A binder for this site on the gammaproteobacterial cyclic AMP receptor protein faced a mixed surface: helices and loops that set nonpolar side chains beside amides and acids. Covering the former releases water, whereas burying the latter is costly unless their hydrogen bonds are replaced. All structures here were modeled, so every effect on binding is a prediction.

Target: MTLPGRIAQTLLNLAKQPDAMTHPDGMQIKITRQEIGQIVGCSRETVGRILKMLEDQNLISAHGKTIVVYGTR

Starting antibody Fv: VH: EVQLQQSGPELEKPGASVKISCKASGYILDTDSFNWVKQSNGKSLEWIGNIILIVDYTSYNQKFKGRATLTVDKSSSTAYMQLKSLTSEDSAVYYCARKESYGTKDSYWGQGTTLTVSS VL: DIQMTQSPASLSASVGETVTITCRASKNIRKRLAWYQQKQGKSPQLLVYNADNLLEGVPSRFSGSGSGTQFSLKINSLQPEDFGSYYCQHLFKPPLTFGGGTKLEIK

Folding the sequences together gives this model.
Amino acid sequence: MTLPGRIAQTLLNLAKQPDAMTHPDGMQIKITRQEIGQIVGCSRETVGRILKMLEDQNLISAHGKTIVVYGTR
Amino acid sequence: EVQLQQSGPELEKPGASVKISCKASGYILDTDSFNWVKQSNGKSLEWIGNIILIVDYTSYNQKFKGRATLTVDKSSSTAYMQLKSLTSEDSAVYYCARKESYGTKDSYWGQGTTLTVSS
Amino acid sequence: DIQMTQSPASLSASVGETVTITCRASKNIRKRLAWYQQKQGKSPQLLVYNADNLLEGVPSRFSGSGSGTQFSLKINSLQPEDFGSYYCQHLFKPPLTFGGGTKLEIK
Repeated sequence: MTLPGRIAQTLLNLAKQPDAMTHPDGMQIKITRQEIGQIVGCSRETVGRILKMLEDQNLISAHGKTIVVYGTR
Repeated sequence: EVQLQQSGPELEKPGASVKISCKASGYILDTDSFNWVKQSNGKSLEWIGNIILIVDYTSYNQKFKGRATLTVDKSSSTAYMQLKSLTSEDSAVYYCARKESYGTKDSYWGQGTTLTVSS
Repeated sequence: DIQMTQSPASLSASVGETVTITCRASKNIRKRLAWYQQKQGKSPQLLVYNADNLLEGVPSRFSGSGSGTQFSLKINSLQPEDFGSYYCQHLFKPPLTFGGGTKLEIK
């Protein structure tokens, strides 16, 4: 699994957790780029580029540490 | 260079199901997405949904809720759209479109699959 | 859902003229908009991504502009091969809806 794939799967797993909040477009989670990087083993800067790519693919919306994962529910 | 080859025309009766394939040539990444689009009467375009290869994530247009199912076979680089409970309103041309996750961010479209549903 | 209102629905123009097609989004979509060309009997083809980025290989007489809710596709010095239909699509969030299309006919 590629690094972008590992980050996508991590966000999906977090969106399925009981503490994820509902959102009109899916599920909302709170996590920093640094925390994601620690989970998957890459820099904060690399996470930032990959989150942008996942936004461009319409998997997520990211603003600060708030991430909405589309299509979850 | 990426090209998409869709399966051939389908003729079905109301109430049946159909499964349309979309085979990608070249290497596809696990974060690439396949989008499915319906074109009615040769003009209006409707987004049906998308699927990302690696994750158990699909997004669907609510208009197709419960009737459309998107899948991908990674080993053959083939995306599928199944549409069940067909009516004459499903008669249309269906396109798959692949959006690359890296590089130029191009969107590549298949040649289309004509579905005719008649009683 | 974000609605895309595309105008005009049809357009006739002569070779050499400049034409402009517009799309309005019902909500702010930043620059998350694509333009497609569809020639008769063919699949749609991407022309412009992110509102104003021309895809490689597309003639420079095409240009896109806009941000937020108002977007335009301009074709300078119209050529016979430019006839067909044009569509906008937002890529801001699912569902990724299309405009109603513009049929461009060459006089």

Binder residues are marked HC (heavy chain) or LC (light chain), and unmarked residues belong to the target. Numbering is sequential along each chain. Each variant was built on the baseline, the best design to that point.

The first variant combined HC I54→M, V55→D, E100→V and K105→F. The original residues had, respectively, packed against M1, packed against L12, grazed Q57 and formed a salt bridge with D56. In the model, the set seemed to hurt binding badly, and no reliable pose emerged. Placing a charge beside L12 while removing one opposite D56 may have contributed.

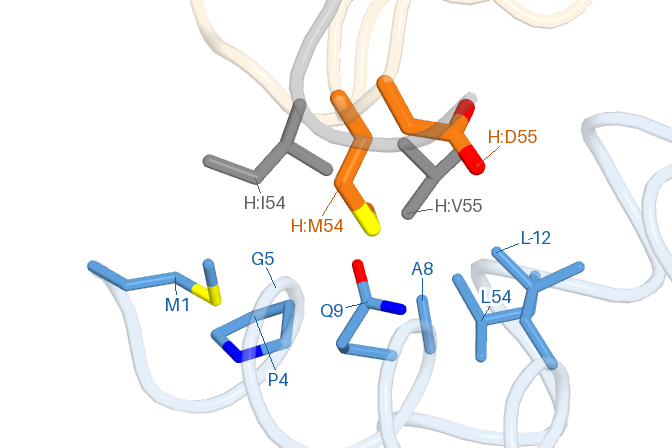
HC I54→M and V55→D near target M1 and L12, with old side chains gray, new ones orange and target residues blue. Only one of the repeated predictions is pictured each time, with dashes for its possible hydrogen bonds; only those that persist from model to model count as bonds in the text.

HC S33→A and E100→D altered residues that brushed Q57, HC I54→L altered the M1 contact, and LC R32→L replaced an arginine that paired with D56 and hydrogen-bonded to the E55 and D56 backbone. Engineered into the baseline, they greatly loosened predicted binding. The complex could not be placed confidently, although leucine could supply none of the arginine's polar bonds.

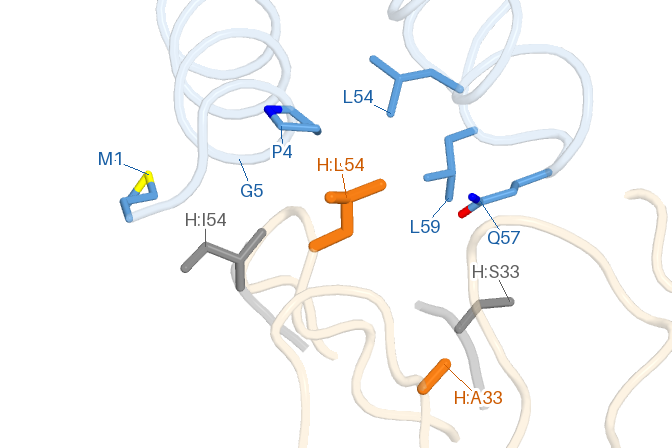
HC I54→L and S33→A near target M1, Q57 and L59.

HC T31→E, I52→P, V55→Y and S101→N came next. Among the old HC residues, T31 had touched P4 and bonded through its backbone to Q57, I52 had touched L59, V55 had touched L12, and S101 had touched M53 and Q57. Set against the baseline, this variant was predicted to bind far more weakly. The tyrosine reached A8, L12 and L59, but the glutamate lost P4, the asparagine disengaged, and HC D30 lost its hydrogen bond to T2. Scattered losses apparently outweighed the ring's wider coverage.

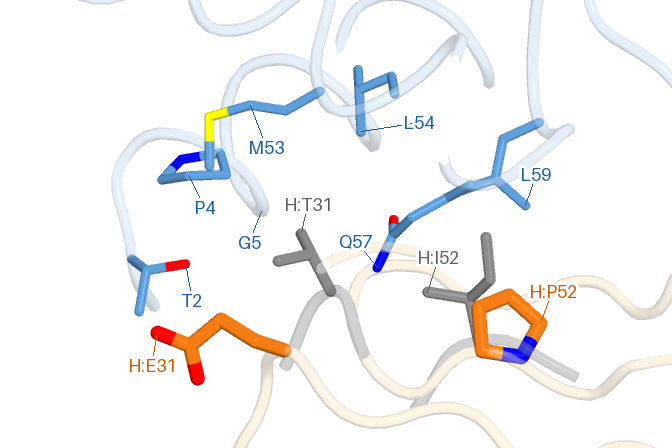
HC T31→E and I52→P near target P4, Q57 and L59.

HC I52→L, S59→G and Y102→V accompanied LC P94→F. The isoleucine had rested on L59, the serine had skimmed G71, the tyrosine had covered P4 and M53, and the proline had met N58 and Y70. The changes weakened computed binding. Leucine kept L59, but valine retained only M53 and phenylalanine only N58, while LC K93 also left Y70. Poorer coverage of P4 and Y70 was a plausible cause.

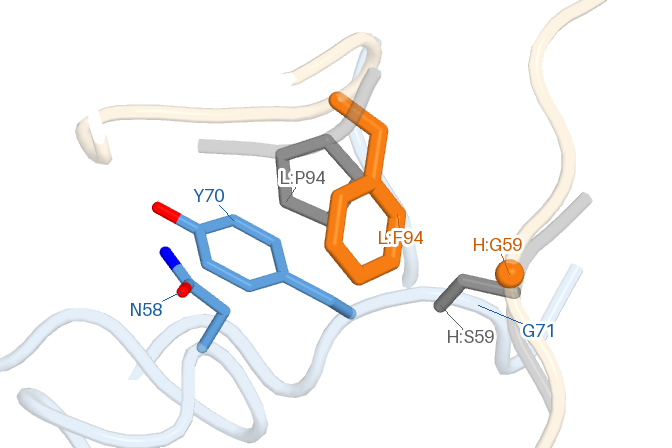
LC P94→F and HC S59→G near target N58, Y70 and G71.

HC T31→V, I52→L, K99→I and Y102→S revisited the contacts with P4, L59 and M53, and replaced a lysine that bonded to Q57 and the D56 backbone. Together they seemed not to matter for predicted binding, and the baseline stayed. HC I99 made no steady contact and HC K105 lost its salt bridge, but HC S102 hydrogen-bonded to D56 and HC I54 reached P4. The new contacts may have compensated, suggesting that D56 could be satisfied in more than one way.

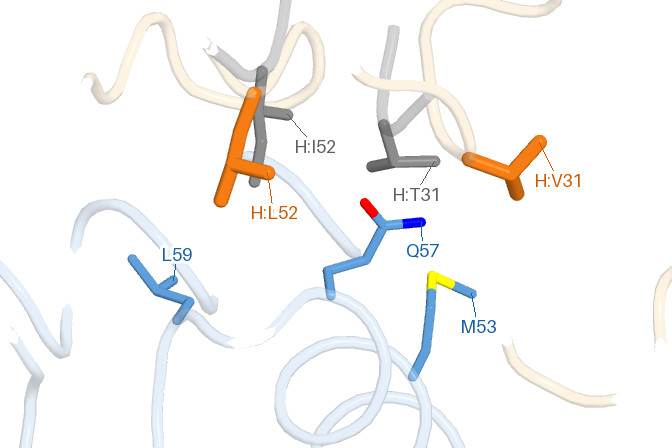
HC T31→V and I52→L near target M53, Q57 and L59, with the old binder laid onto the new pose.

LC P94→M changed only the proline lying against N58 and Y70. Introduced into the baseline, it sharply loosened modeled binding and left no dependable pose. Proline restrains the backbone while offering a compact nonpolar surface, and flexible methionine probably could not do both.

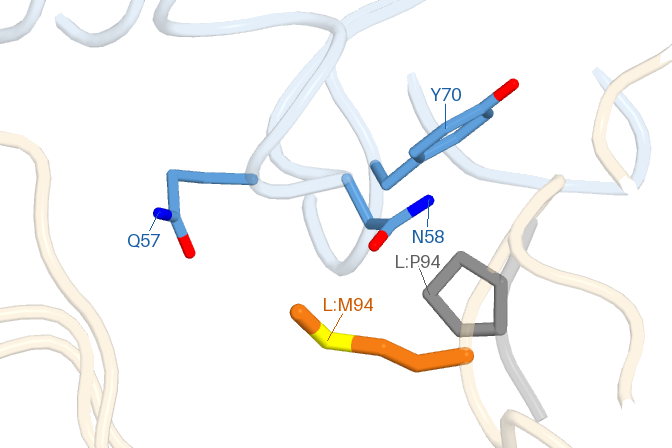
LC P94→M near target N58 and Y70.

LC F92→P replaced a residue that only grazed N58 and Y70. This variant was a far weaker binder than the baseline by prediction, with no settled pose. So faint a contact hardly explained the loss. Proline may instead have distorted the loop carrying LC L91, which bonded to N58, and LC K93, which paired with D25.

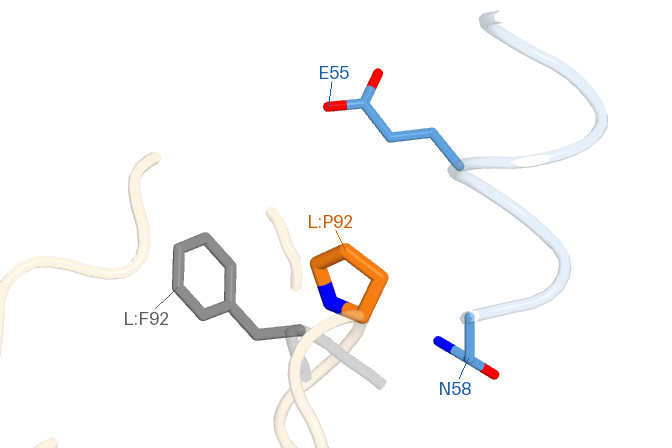
LC F92→P near target E55 and N58.

HC T31→I, I54→H, K99→S and S101→I altered residues touching P4 and Q57, M1, D56 and Q57, and M53 and Q57, respectively. They strongly weakened predicted binding. Without a credible pose, no single change could be blamed.

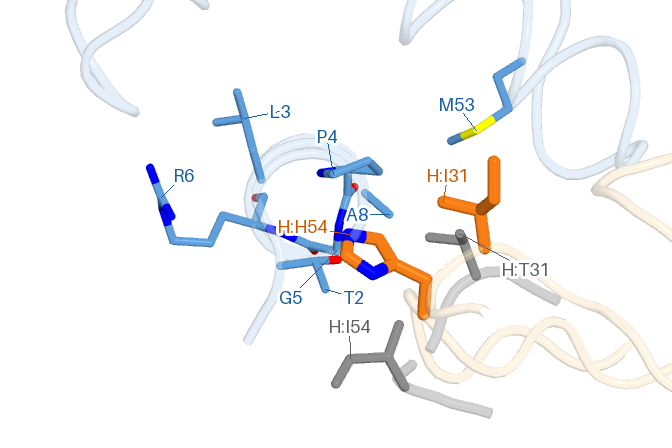
HC T31→I and I54→H near target T2, P4 and M53, with the variant laid onto the earlier design's pose.

HC T58→Y, K99→F and E100→G were joined by LC L91→I. Threonine had brushed G71 and glutamate Q57, while lysine had bonded to D56 and Q57 and leucine's backbone to N58. The combination seemed to hurt modeled binding. The N58 bond survived and HC F99 and G100 both made backbone bonds to Q57, but HC Y102 left M53 and HC K105 lost its salt bridge. Unlike the earlier variant with isoleucine at HC 99, this one gave D56 no new partner, which may explain the difference.

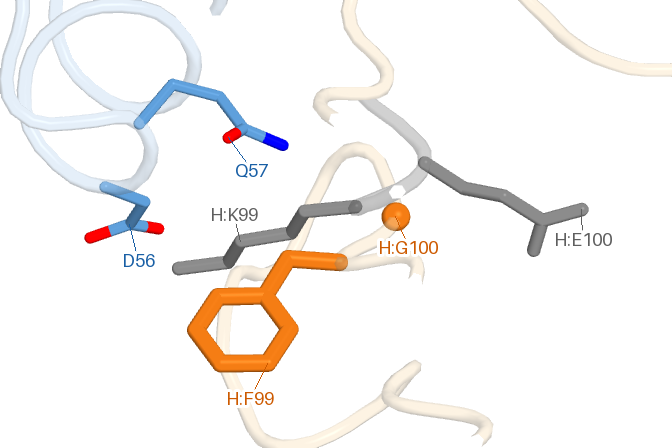
HC K99→F and E100→G near target D56 and Q57.

HC S33→L and S101→Y enlarged serines beside Q57, the second of which also touched M53, while LC F92→R and L96→Q replaced nonpolar residues beside N58. Built into the baseline, they loosened predicted binding severely. No trustworthy pose remained, though crowding around Q57 was one possibility.

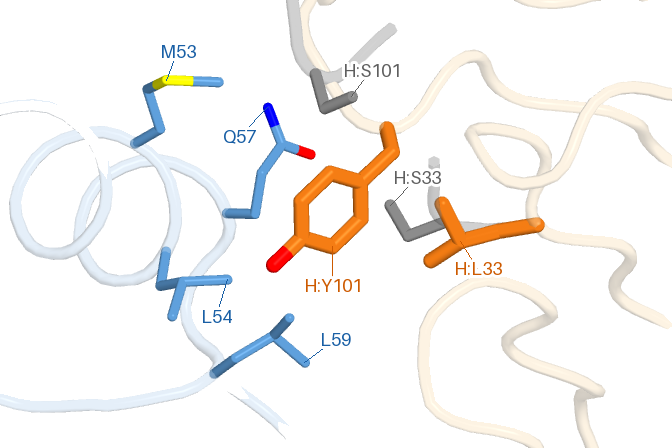
HC S101→Y and S33→L near target M53, Q57 and L59.

HC V55→Y and K99→H changed the valine on L12 and the lysine engaging D56 and Q57. The pair gave a much weaker predicted binder than the baseline, without a secure pose. Since the other variant with tyrosine at HC 55 had also fared poorly, the ring may have been too bulky, but neither isolated it.

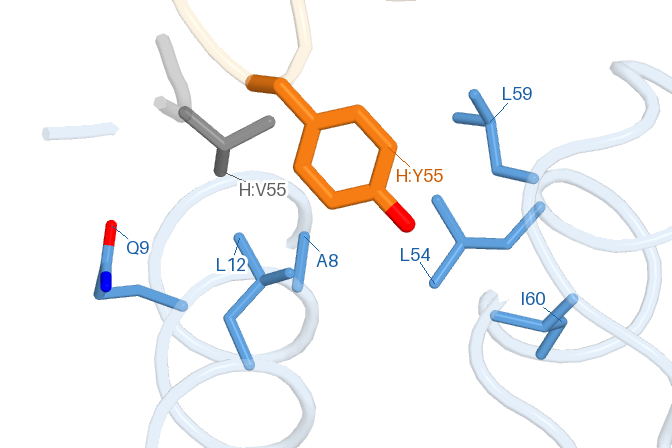
HC V55→Y near target A8, Q9, L12 and L59.

HC D30→E lengthened an acid that packed against T2 and hydrogen-bonded to it. The change strengthened predicted binding and entered the baseline. Glutamate kept both interactions, while the backbone bond to Q57 passed from HC T31 to HC E100. The extra methylene may have let the loops settle more comfortably while still reaching T2.

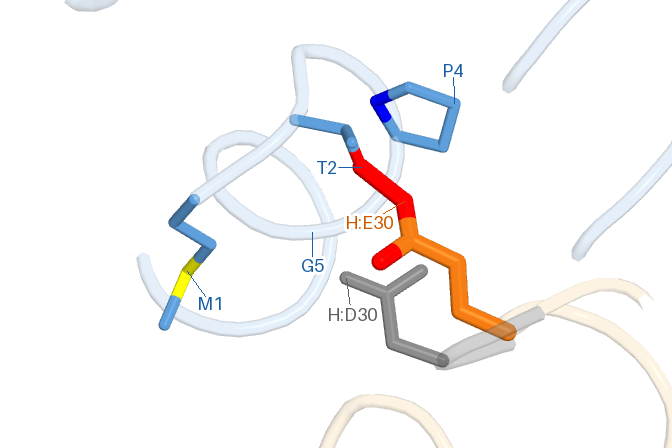
HC D30→E near target M1, T2 and P4.

HC Y57→H was paired with HC T104→R. The tyrosine had packed against L12, L59 and Y70 and bonded to the Y70 backbone, whereas the threonine had no steady contact. The pair seemed to help computed binding, and both were kept. Histidine preserved the bond and both leucine contacts, exchanging packing on Y70 for G71. Arginine made no lasting contact, and HC E30 let go of T2. The smaller ring may have fitted better, although an indirect effect of the arginine could not be excluded.

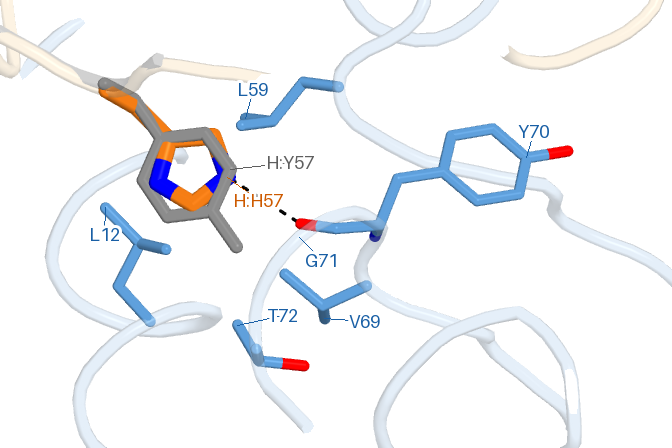
HC Y57→H near target L12, L59, Y70 and G71.

HC T31→V, D56→G, T58→A and S107→A followed. In this baseline HC T31 lay against P4 and M53, HC T58 skimmed G71, and the other two had no steady contacts. Engineered together, the changes tightened predicted binding, and all were carried forward. Valine added L54, HC E30 regained T2, HC I54 packed against M1, and HC S33 gained a backbone bond to Q57. Trading a hydroxyl for a methyl plausibly suited this nonpolar patch, but valine had also appeared in a neutral variant and could not take sole credit.

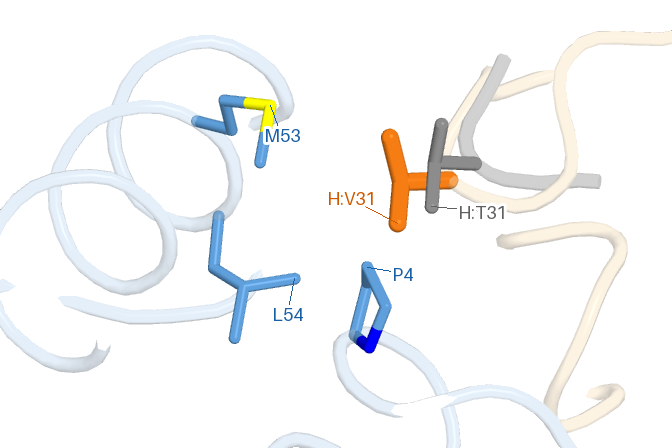
HC T31→V near target P4, M53 and L54.

HC S33→T, I52→M and I54→L came with LC P94→A. Serine had hydrogen-bonded to Q57, HC I52 had grazed Q57 and L59, HC I54 had covered M1 and G5, and proline still met N58 and Y70. Against the baseline, this was a far weaker binder in the model. Threonine and methionine added packing and leucine kept its contacts, but alanine made only faint ones. HC V55 also left A8 and Q9, and HC H57 left L59, suggesting that the added bulk displaced well-fitted neighbors.

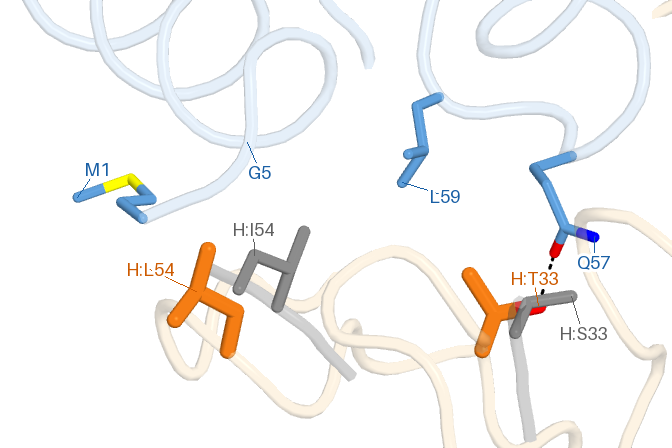
HC S33→T and I54→L near target M1, G5, Q57 and L59.

HC V55→T, S59→N and Y102→V were combined with LC P94→T. Valine had spanned A8, Q9 and L12, serine had brushed Y70 and G71, tyrosine had covered M53, and proline had held N58 and Y70. The changes greatly weakened expected binding. HC T55 kept only L12, HC V102 moved to D56, and LC T94 scarcely reached N58. New hydrogen bonds to G71 and D56 apparently could not repay the lost packing.

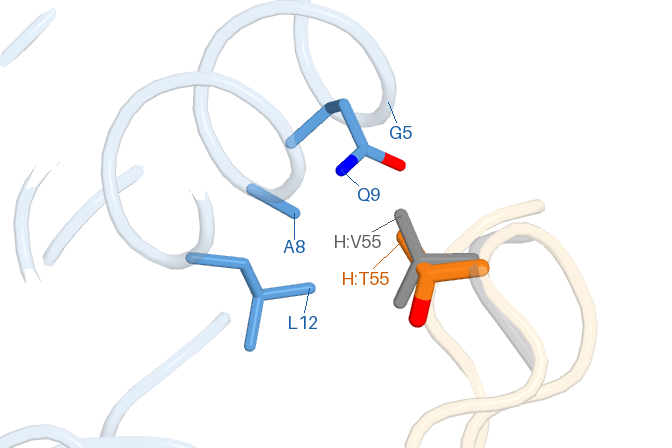
HC V55→T near target A8, Q9 and L12.

HC I28→T altered a residue with no steady target contact. It seemed not to matter for predicted binding and was not retained. Threonine likewise stayed clear of the target.

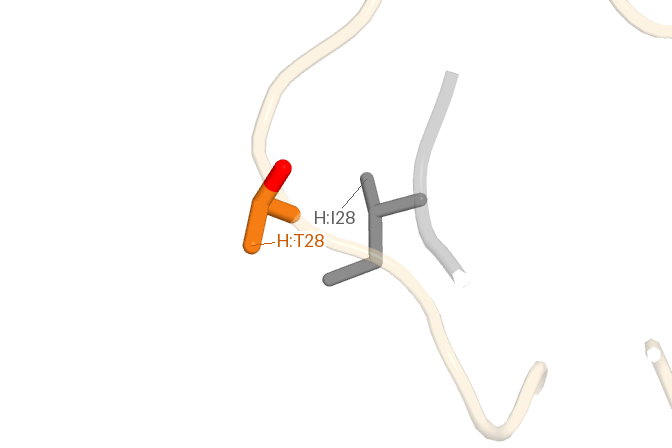
HC I28→T, with no target residue close enough to be drawn.

The best design therefore carried HC D30→E, T31→V, D56→G, Y57→H, T58→A, T104→R and S107→A. It had a confidently modeled interface and was predicted to bind far better than the starting antibody.

Final design: VH: EVQLQQSGPELEKPGASVKISCKASGYILEVDSFNWVKQSNGKSLEWIGNIILIVGHASYNQKFKGRATLTVDKSSSTAYMQLKSLTSEDSAVYYCARKESYGRKDAYWGQGTTLTVSS VL: DIQMTQSPASLSASVGETVTITCRASKNIRKRLAWYQQKQGKSPQLLVYNADNLLEGVPSRFSGSGSGTQFSLKINSLQPEDFGSYYCQHLFKPPLTFGGGTKLEIK

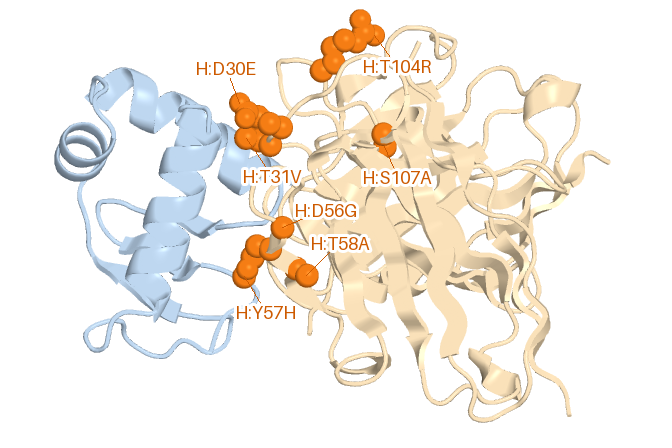
The final complex, with the target pale blue, the binder pale orange and side chains that differ from the start as orange spheres.

For this target, the predictions favored compact nonpolar side chains against the helices: valine at HC 31 for P4, M53 and L54, isoleucine at HC 54 for M1 and G5, and valine at HC 55 for A8, Q9 and L12. They also favored glutamate at HC 30 beside T2, and a modest ring at HC 57 that covered L12 and L59 while bonding to the Y70 backbone. Most of these preferences came from combined changes, and only the glutamate's benefit was isolated.

The polar center was best served by hydrogen bonds to Q57 from HC S33, N50, K99, E100 and S101, and to N58 from the LC L91 backbone, with HC K105 and LC K93 pairing with D56 and D25. The predictions argued most directly against replacing LC P94 or putting proline at LC 92. More tentatively, they disfavored enlarging the serines beside Q57, placing polar or bulky groups at HC 55, and leaving D56 without a partner.